A phenylalanine lying on a strand, two positions from an arginine, marks the binding site on the CBM-cenC domain-containing protein from Planctomycetaceae. All structures and binding effects below are a prediction model's estimates, presumably reasonable but never measured.

Target: MLILLSLVLCAATSQAPQVVNADFETVDARSATPSGWLFTSLPGQSQLVSYQSLLEPEANGSRVLAIRIAADHPQQQVAYNAHQDLQGFEAGKTYRVSARVRTRSLQSLPMVVVQCLDQSTQKPLGFARSEQRELKQDLAEWETIQTVIQVPEGTATLRLRIGIPAEGNAGGTALIDDVQVAEVP

Starting minibinder, 67 residues: MKKKKERILDVELQGSDFESVEEIFKIPKKVAEKAKKLGKIKRTKAVFFLDPEGKSFLLFMRIYFED

Here is the predicted structure of the unmutated complex.
């Protein structure tokens, strides 16, 4: 009798989309980057950004994603991100998407973004983003960035992005961990 | 108490299917030039995601005006 009640509660809490490799613990052996994620760069200029899986002592010795902007990056209004397309979302539902972040020599708060794209044209139906903020000093402690999106009808692709701009951030690093998606009641 | 007038403009844009990556790089500059018609610009801050494969972009830009 008591076991049946526990199963019902577990099923109800498990329906939010799952983030693949959300804690960045799994590394793709070929690329040495976190598995399950895609990473952006400029055509022919992949050296201007690096994406690495790092063992981070201040993450209890676990791995995190590091995004590094080249020290010689020209002043250019581009942002770099890790991204994946989430599975298991439902139109009409509202989700909170979050990540934990730290910075080193970075002037910009990392941003989490969710895009809702349609099936036939991959045109945007909606999006949400976390706070756009300048940093007066690095985030020495893990801080949460987050956003909330209600998924529009017709959404075929729910794309999660986490990234940083290059302009003003040459030589800077974002550390990213613990990506989560939760349904808002 | 009087509402404090905000001296910012937030611009959020996305697009796809551009003919070239070079064309897409012009967009933040064009936004800033248009915004000059609304007031004297103090500074801007942009987060501009560019997907070169699809020749698409996502721009979040905040424009701060002089008081």
């Amino acid at each position: 009798m008591l076991i049946l009640l526990s199963l019902v509660l577990c099923a109800a809490t498990s329906q939010a989309p799952q983030v693949v490799n959300a804690d960045f613990e799994t590394v793709d052996a070929r690329s040495a980057t976190p598995s399950g994620w895609l990473f952006t760069s400029l055509p022919g200029q992949s050296q201007l950004v690096s994406y690495q899986s790092l063992l981070e002592p201040e993450a209890n010795g676990s791995r995190v994603l590091a995004i590094r902007i080249a020290a010689d990056h020209p002043q250019q209004q581009v942002a770099y991100n890790a991204h994946q397309d989430l599975q298991g979302f439902e139109a009409g539902k509202t989700y909170r998407v979050s990540a934990r972040v730290r910075t080193r020599s970075l002037q910009s708060l990392p941003m989490v973004v969710v895009q809702c794209l349609d099936q036939s044209t991959q045109k945007p139906l909606g999006f949400a983003r976390s706070e756009q903020r300048e940093l007066k000093q690095d985030l020495a402690e893990w801080e949460t960035i987050q956003t909330v999106i209600q998924v529009p009808e017709g959404t075929a692709t729910l794309r999660l992005r986490i990234g940083i701009p290059a302009e003003g951030n040459a030589g800077g690093t974002a550390l990213i961990d613990d990506v989560q998606v939760a349904e808002v009641p | 108490m009087k509402k404090k007038k905000e001296r910012i403009l937030d611009v959020e844009l996305q697009g796809s299917d551009f003919e070239s990556v070079e064309e897409i790089f012009k967009i933040p500059k064009k936004v800033a030039e248009k915004a000059k018609k609304l007031g004297k610009i103090k500074r801007t801050k942009a987060v501009f995601f560019l997907d070169p494969e699809g020749k698409s972009f996502l721009l979040f830009m905040r424009i701060y005006f002089e008081d």

In the starting model, the binder's second strand paired with the backbone of target Ala79, while its first and third strands covered target Phe127 and Arg129. Each trial made two binder mutations together, so neither one's effect was isolated.

## Trial 1: Asp10Glu and Arg62Ile

Predicted binding after Asp10Glu and Arg62Ile deteriorated sharply from the start. Binder Asp10, on the first strand, had grazed target Arg129, and binder Arg62, on the third, had grazed target Gln132. The variant could not be placed reliably, which such faint contacts do not explain.

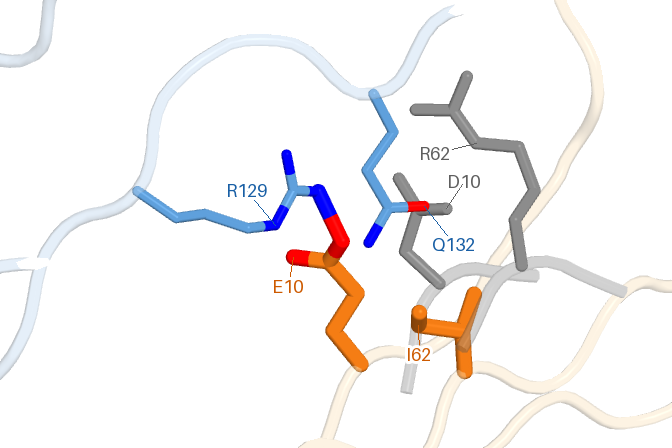
Arg62Ile and Asp10Glu, with old side chains in gray, new ones in orange, and target Arg129 and Gln132 in blue. Dashes in these pictures mark polar contacts in a single prediction; a bond that most other predictions lack is treated as absent in the text.

## Trial 2: Phe48Tyr and Asp51Leu

With Phe48Tyr and Asp51Leu in the second strand, the binder was expected to bind far worse than the start. Its Phe48 had rested on target Gln77 and shared a backbone hydrogen bond with Ala79, while its Asp51 had skimmed target Arg161. No dependable pose emerged to show whether the added hydroxyl or the lost charge mattered.

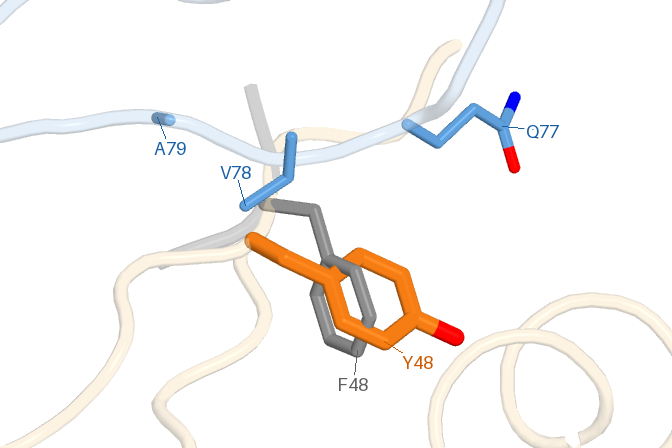
Phe48Tyr beside target Gln77, Val78 and Ala79.

## Trial 3: Phe49Leu and Leu50Val

Phe49Leu and Leu50Val gave looser predicted binding than the start. On the second strand, Phe49 had lain against target Ala79, Asn81 and Val113, and the smaller leucine no longer reached Asn81, perhaps leaving the patch underfilled. Binder position 50 made only glancing contacts either way.

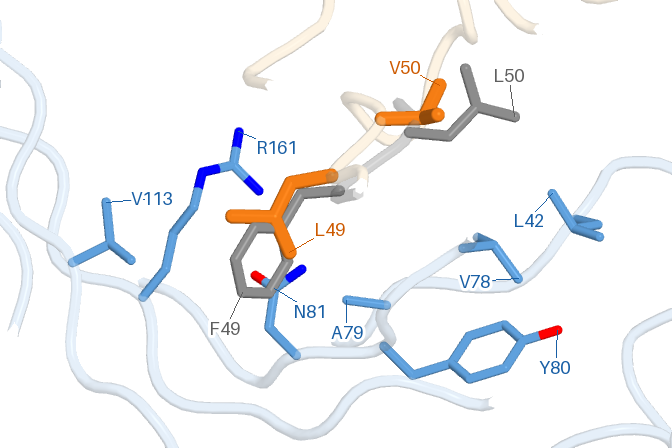
Phe49Leu and Leu50Val near target Leu42, Ala79, Asn81 and Val113.

## Trial 4: Asp10Glu and Phe49Val

For the Asp10Glu and Phe49Val variant, the computed interface was far worse than the starting one. No reliable pose was found. Valine may be too short to replace the ring against target Ala79, Asn81 and Val113, although the lengthened acid near target Arg129 was also present in trial 1.

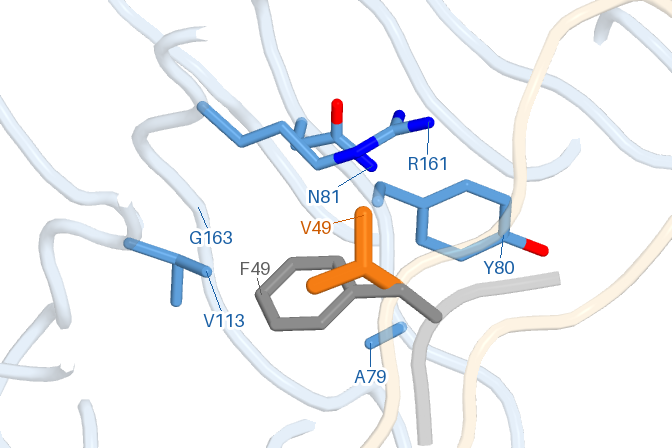
Phe49Val facing target Ala79, Asn81 and Val113.

## Trial 5: Phe25Ser and Phe49Thr

Modelled binding after Phe25Ser and Phe49Thr fell below that of the start. Small polar groups replaced two binder rings: Phe25 on the first helix, which had brushed target Leu42 and Gln76 through Val78, and Phe49 over target Val113. The pose became uncertain, possibly for lack of nonpolar surface.

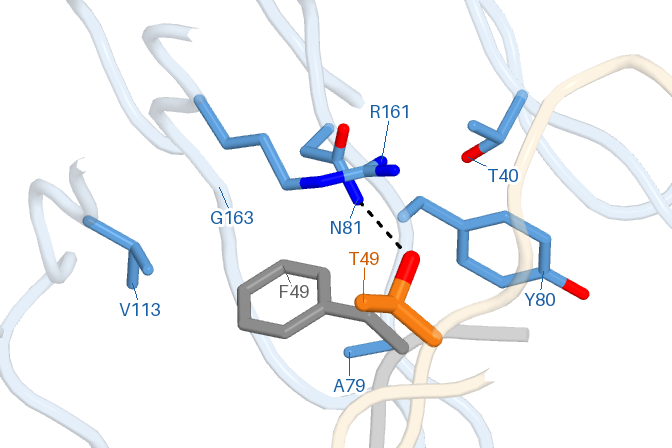
Phe49Thr among target Ala79, Asn81, Val113 and Arg161.

## Trial 6: Lys45Ser and Leu50Ile

With Lys45Ser and Leu50Ile in place, the binder was predicted to bind much worse than the start. On its second strand, Lys45 had hydrogen-bonded to target Ser108, and its Leu50 had lightly touched target Thr40, Leu42 and Val78. Serine lacks lysine's reach, but without a trustworthy pose that explanation stayed tentative.

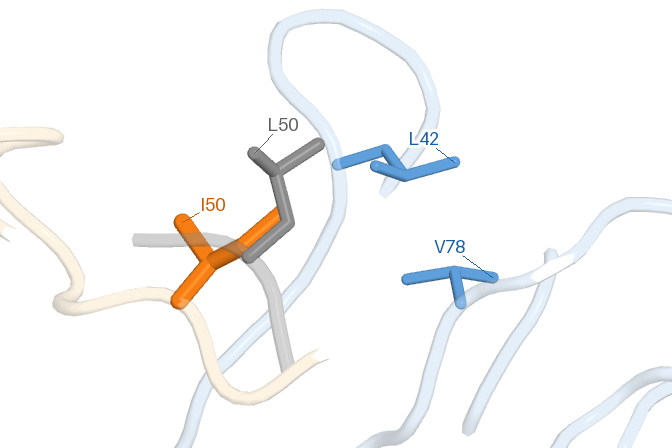
Leu50Ile next to target Leu42 and Val78.

## Trial 7: Ser16Ile and Phe48Ile

Ser16Ile and Phe48Ile gave tighter predicted binding, and both were carried forward in the best design so far. In a binder loop, Ile16 met target Pro124, where serine had made no lasting contact. Binder Ile48 kept the packing on target Gln77 and the backbone bond to Ala79, and added a backbone bond to Gln77. Isoleucine favors strand conformations, which may have helped this pairing.

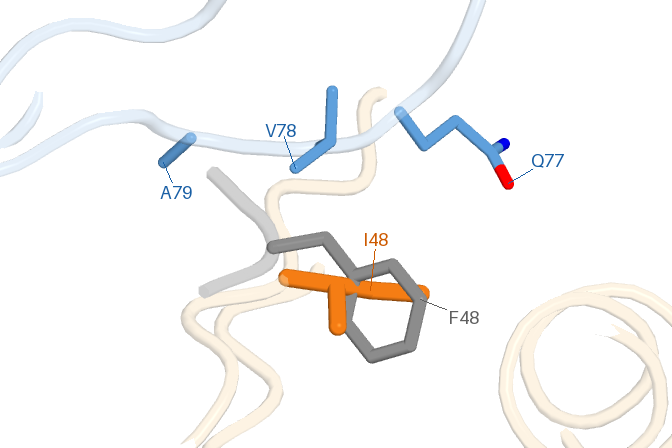
Phe48Ile alongside target Gln77, Val78 and Ala79.

## Trial 8: Lys45His and Ile48Trp

For Lys45His with Ile48Trp, the modelled interface was far worse than in the best design so far. Binder Lys45 had only skirted target Gln132 and Glu134, whereas binder Ile48 had paired with target Gln77 and Ala79. No convincing pose remained, perhaps because tryptophan crowded that pairing.

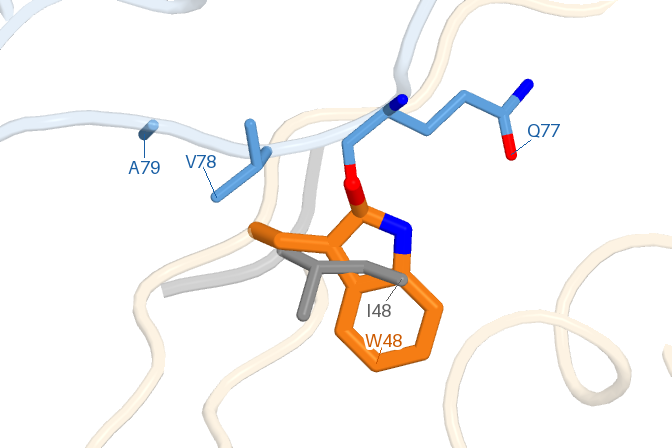
Ile48Trp with target Gln77, Val78 and Ala79.

## Trial 9: Glu12Leu and Asp51Pro

Predicted binding after Glu12Leu and Asp51Pro deteriorated greatly. On the first strand, Leu12 still lay on target Phe127 but lost glutamate's salt bridge to Arg129. Binder position 51 stayed marginal near target Arg161, yet proline may have distorted the second strand, where Ile48 stopped packing against target Gln77.

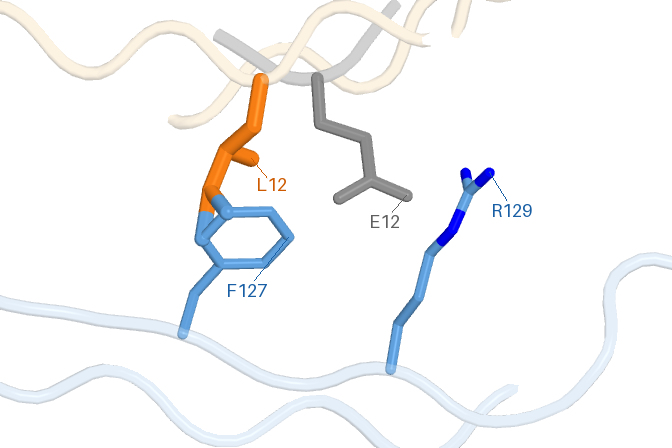
Glu12Leu opposite target Phe127 and Arg129.

## Trial 10: Gln14Leu and Pro28Thr

With Gln14Leu and Pro28Thr in place, much weaker binding was expected. On the first strand, Leu14 retained contact with target Pro124 but lost Phe127 and the hydrogen bond to Gln115, which a nonpolar side chain cannot make. On the helix, Thr28 kept proline's contact with target Gln77 and added a hydrogen bond. Neither this nor new salt bridges elsewhere appeared to compensate.

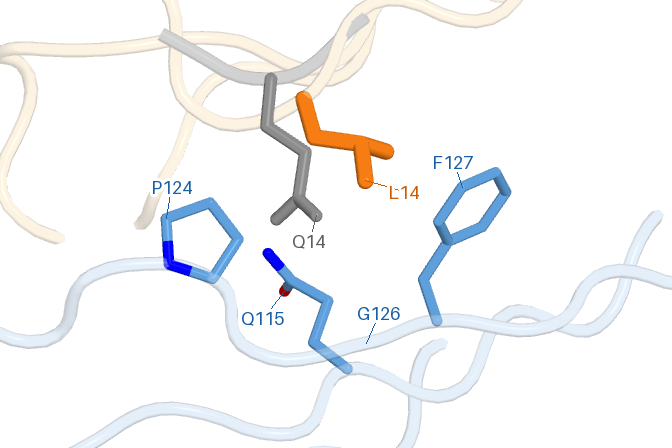
Gln14Leu near target Gln115, Pro124 and Phe127.

## Trial 11: Leu13Lys and Ile48Phe

Leu13Lys and Ile48Phe loosened predicted binding. Binder position 13, on the first strand, had no persistent target contact in either form. The restored Phe48 kept both backbone bonds, so these did not require isoleucine. Binder Phe25 lost its hold on target Leu42 and Val78, suggesting a shift of the helix.

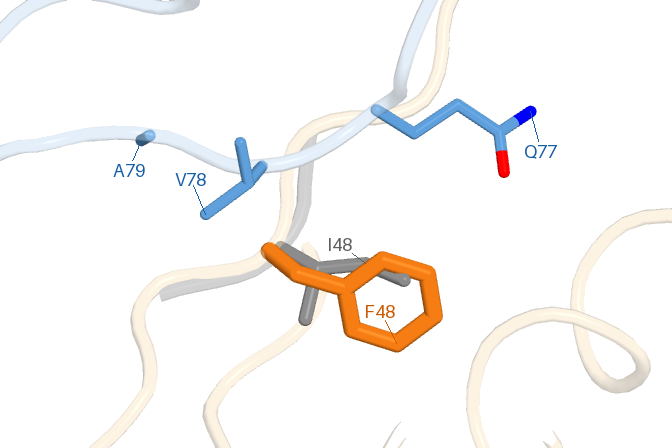
Ile48Phe beside target Gln77, Val78 and Ala79.

## Trial 12: Asp10His and Ile48Ala

The Asp10His and Ile48Ala variant had a far poorer computed interface. Binder His10, like aspartate, only grazed target Arg129. Binder Ala48 preserved the backbone bonds to target Gln77 and Ala79 but gave up the packing on Gln77, suggesting that this position needs some bulk too.

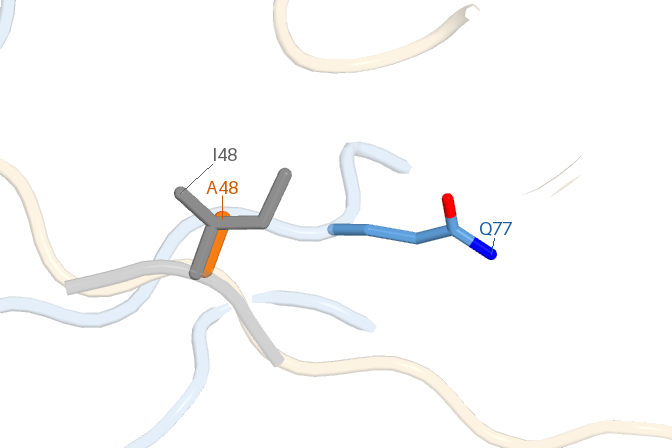
Ile48Ala next to target Gln77.

## Trial 13: Glu12Asp and Gly54Glu

Predicted binding after Glu12Asp and Gly54Glu improved, and both joined the best design so far. The shorter Asp12 kept its contact with target Phe127 and salt bridge to Arg129, and now also packed against that arginine. In a binder loop, Glu54 formed a salt bridge to target Arg159, where glycine had had no steady partner. Binder Asp10 also gained a bridge to target Arg129. Better charge pairing plausibly outweighed the losses, which included a backbone hydrogen bond from binder Leu50 to target Arg161.

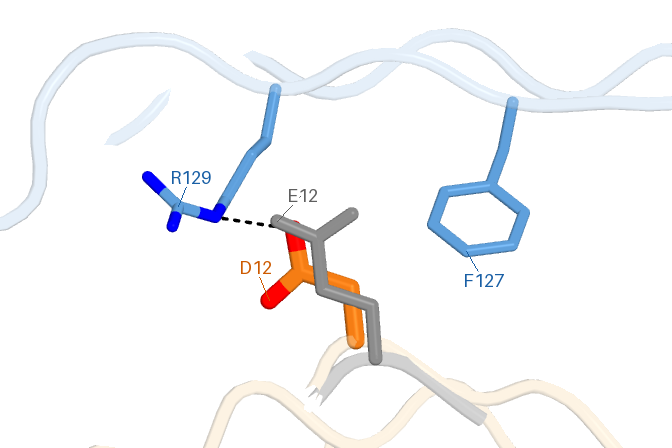
Glu12Asp facing target Phe127 and Arg129.

## Trial 14: Phe25Tyr and Ala46Ser

With Phe25Tyr and Ala46Ser, the binder was predicted to bind worse than the trial 13 design. Its Phe25 had nestled against target Leu42, Gln76 and Val78, but tyrosine met Gln77 instead, perhaps because the hydroxyl suited that largely nonpolar patch poorly. On the second strand, Ser46 touched target Gln77 as alanine had.

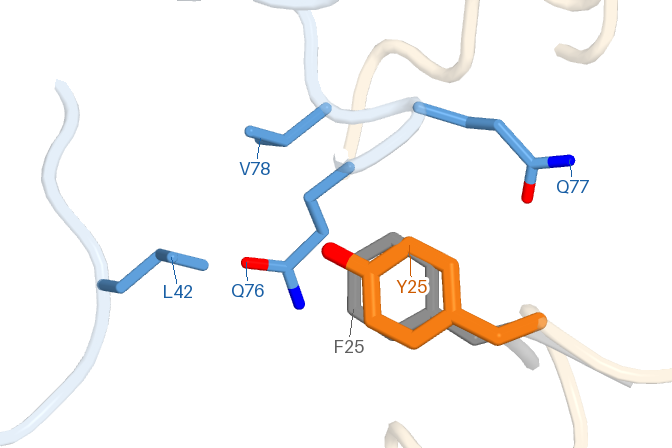
Phe25Tyr among target Leu42, Gln76, Gln77 and Val78.

## Trial 15: Asp12Tyr and Phe60Asp

Asp12Tyr and Phe60Asp gave looser modelled binding. Binder Tyr12 stayed on target Phe127 but lost the bridge to Arg129. On the third strand, Asp60 formed its own bridge to that arginine but gave up the ring's contacts with target Met111 and Val113, probably leaving their nonpolar surface less covered.

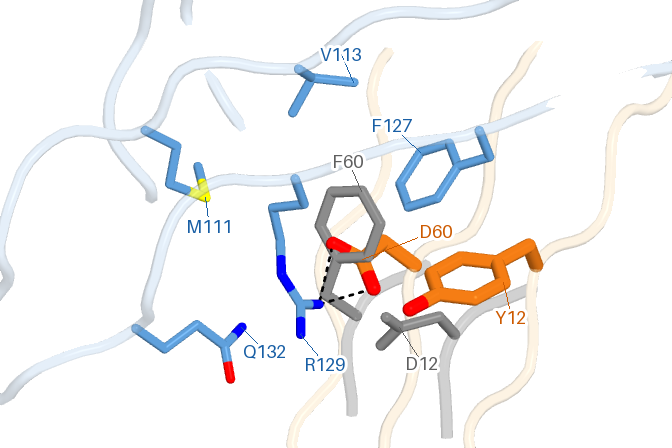
Phe60Asp and Asp12Tyr with target Met111, Val113, Phe127 and Arg129.

## Trial 16: Gln14Asn and Phe60Tyr

For Gln14Asn with Phe60Tyr, the predicted interface was much worse. Binder Asn14 still met target Pro124 and Phe127 but seemed too short to hydrogen-bond with Gln115. Binder Tyr60 stayed on target Arg129 and hydrogen-bonded to Gln132, leaving Met111, Val113 and Phe127 behind.

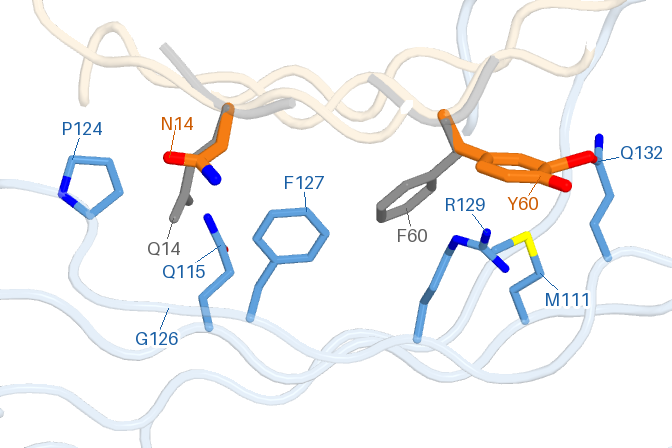
Phe60Tyr and Gln14Asn near target Met111, Gln115, Phe127 and Gln132.

## Trial 17: Leu50Val and Leu58Gly

Computed binding after Leu50Val and Leu58Gly dropped steeply. Binder position 50 remained peripheral, near target Thr40. On the third strand, Leu58 had covered target Gln115 and Phe127. Glycine lost both contacts and may also have made the strand more flexible.

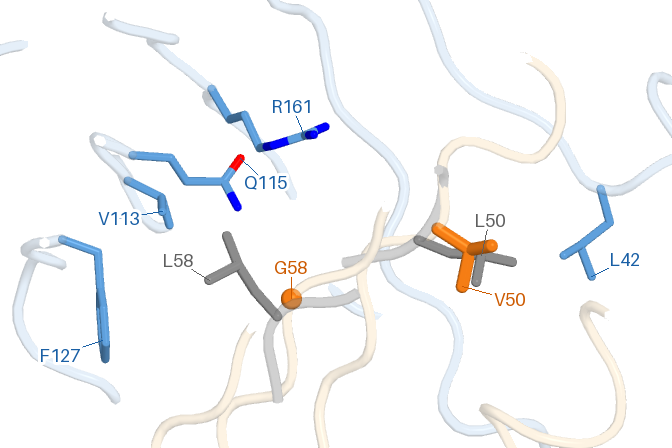
Leu58Gly and Leu50Val with target Leu42, Gln115 and Phe127.

## Trial 18: Asp10Ser and Phe49Tyr

With Asp10Ser and Phe49Tyr in place, weaker binding was expected. Binder Ser10 lost the salt bridge to target Arg129, while binder Tyr49 stayed on target Ala79, Asn81 and Val113 but no longer lay against Arg161. Either loss could have contributed.

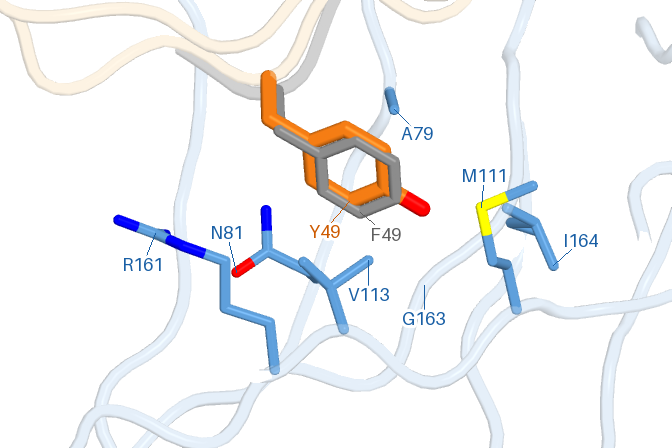
Phe49Tyr facing target Ala79, Asn81, Val113 and Arg161.

## The final design and the target's preferences

The best design overall came from trial 13. It carried Glu12Asp, Ser16Ile, Phe48Ile and Gly54Glu, had a confidently modelled interface, and was predicted to bind far better than the start.

Final sequence: MKKKKERILDVDLQGIDFESVEEIFKIPKKVAEKAKKLGKIKRTKAVIFLDPEEKSFLLFMRIYFED

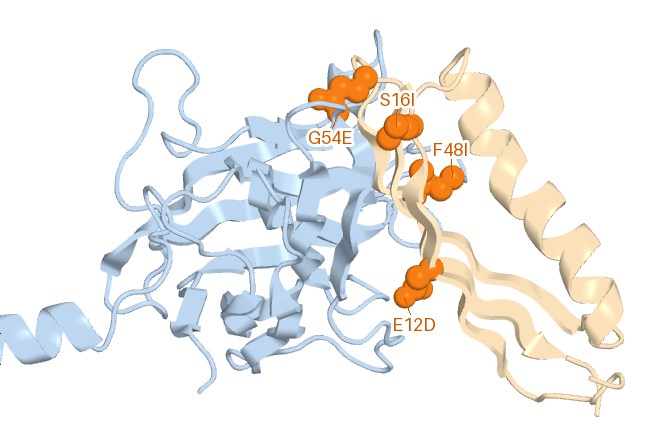
The final complex, with the target pale blue, the binder pale orange and side chains that differ from the start as orange spheres.

The predictions favored a nonpolar center, with binder Phe49 over target Ala79, Asn81 and Val113, binder Phe60 over target Met111, Val113 and Phe127, and binder Leu58 against target Gln115 and Phe127. They also favored a medium, branched side chain at binder position 48, where the backbones pair, and nonpolar flanks, with binder Phe25 on target Leu42 and Val78 and binder Ile16 on target Pro124.

Around that center, the preferred design offered Gln14 to target Gln115, acids at 10 and 12 to target Arg129, and acids at 51 and 54 to target Arg161 and Arg159. As far as paired mutations can show, the predictions argued against removing those acids, replacing Gln14, shrinking the central side chains, adding hydroxyls to the interface phenylalanines, or putting a large ring at 48 or a proline in the second strand.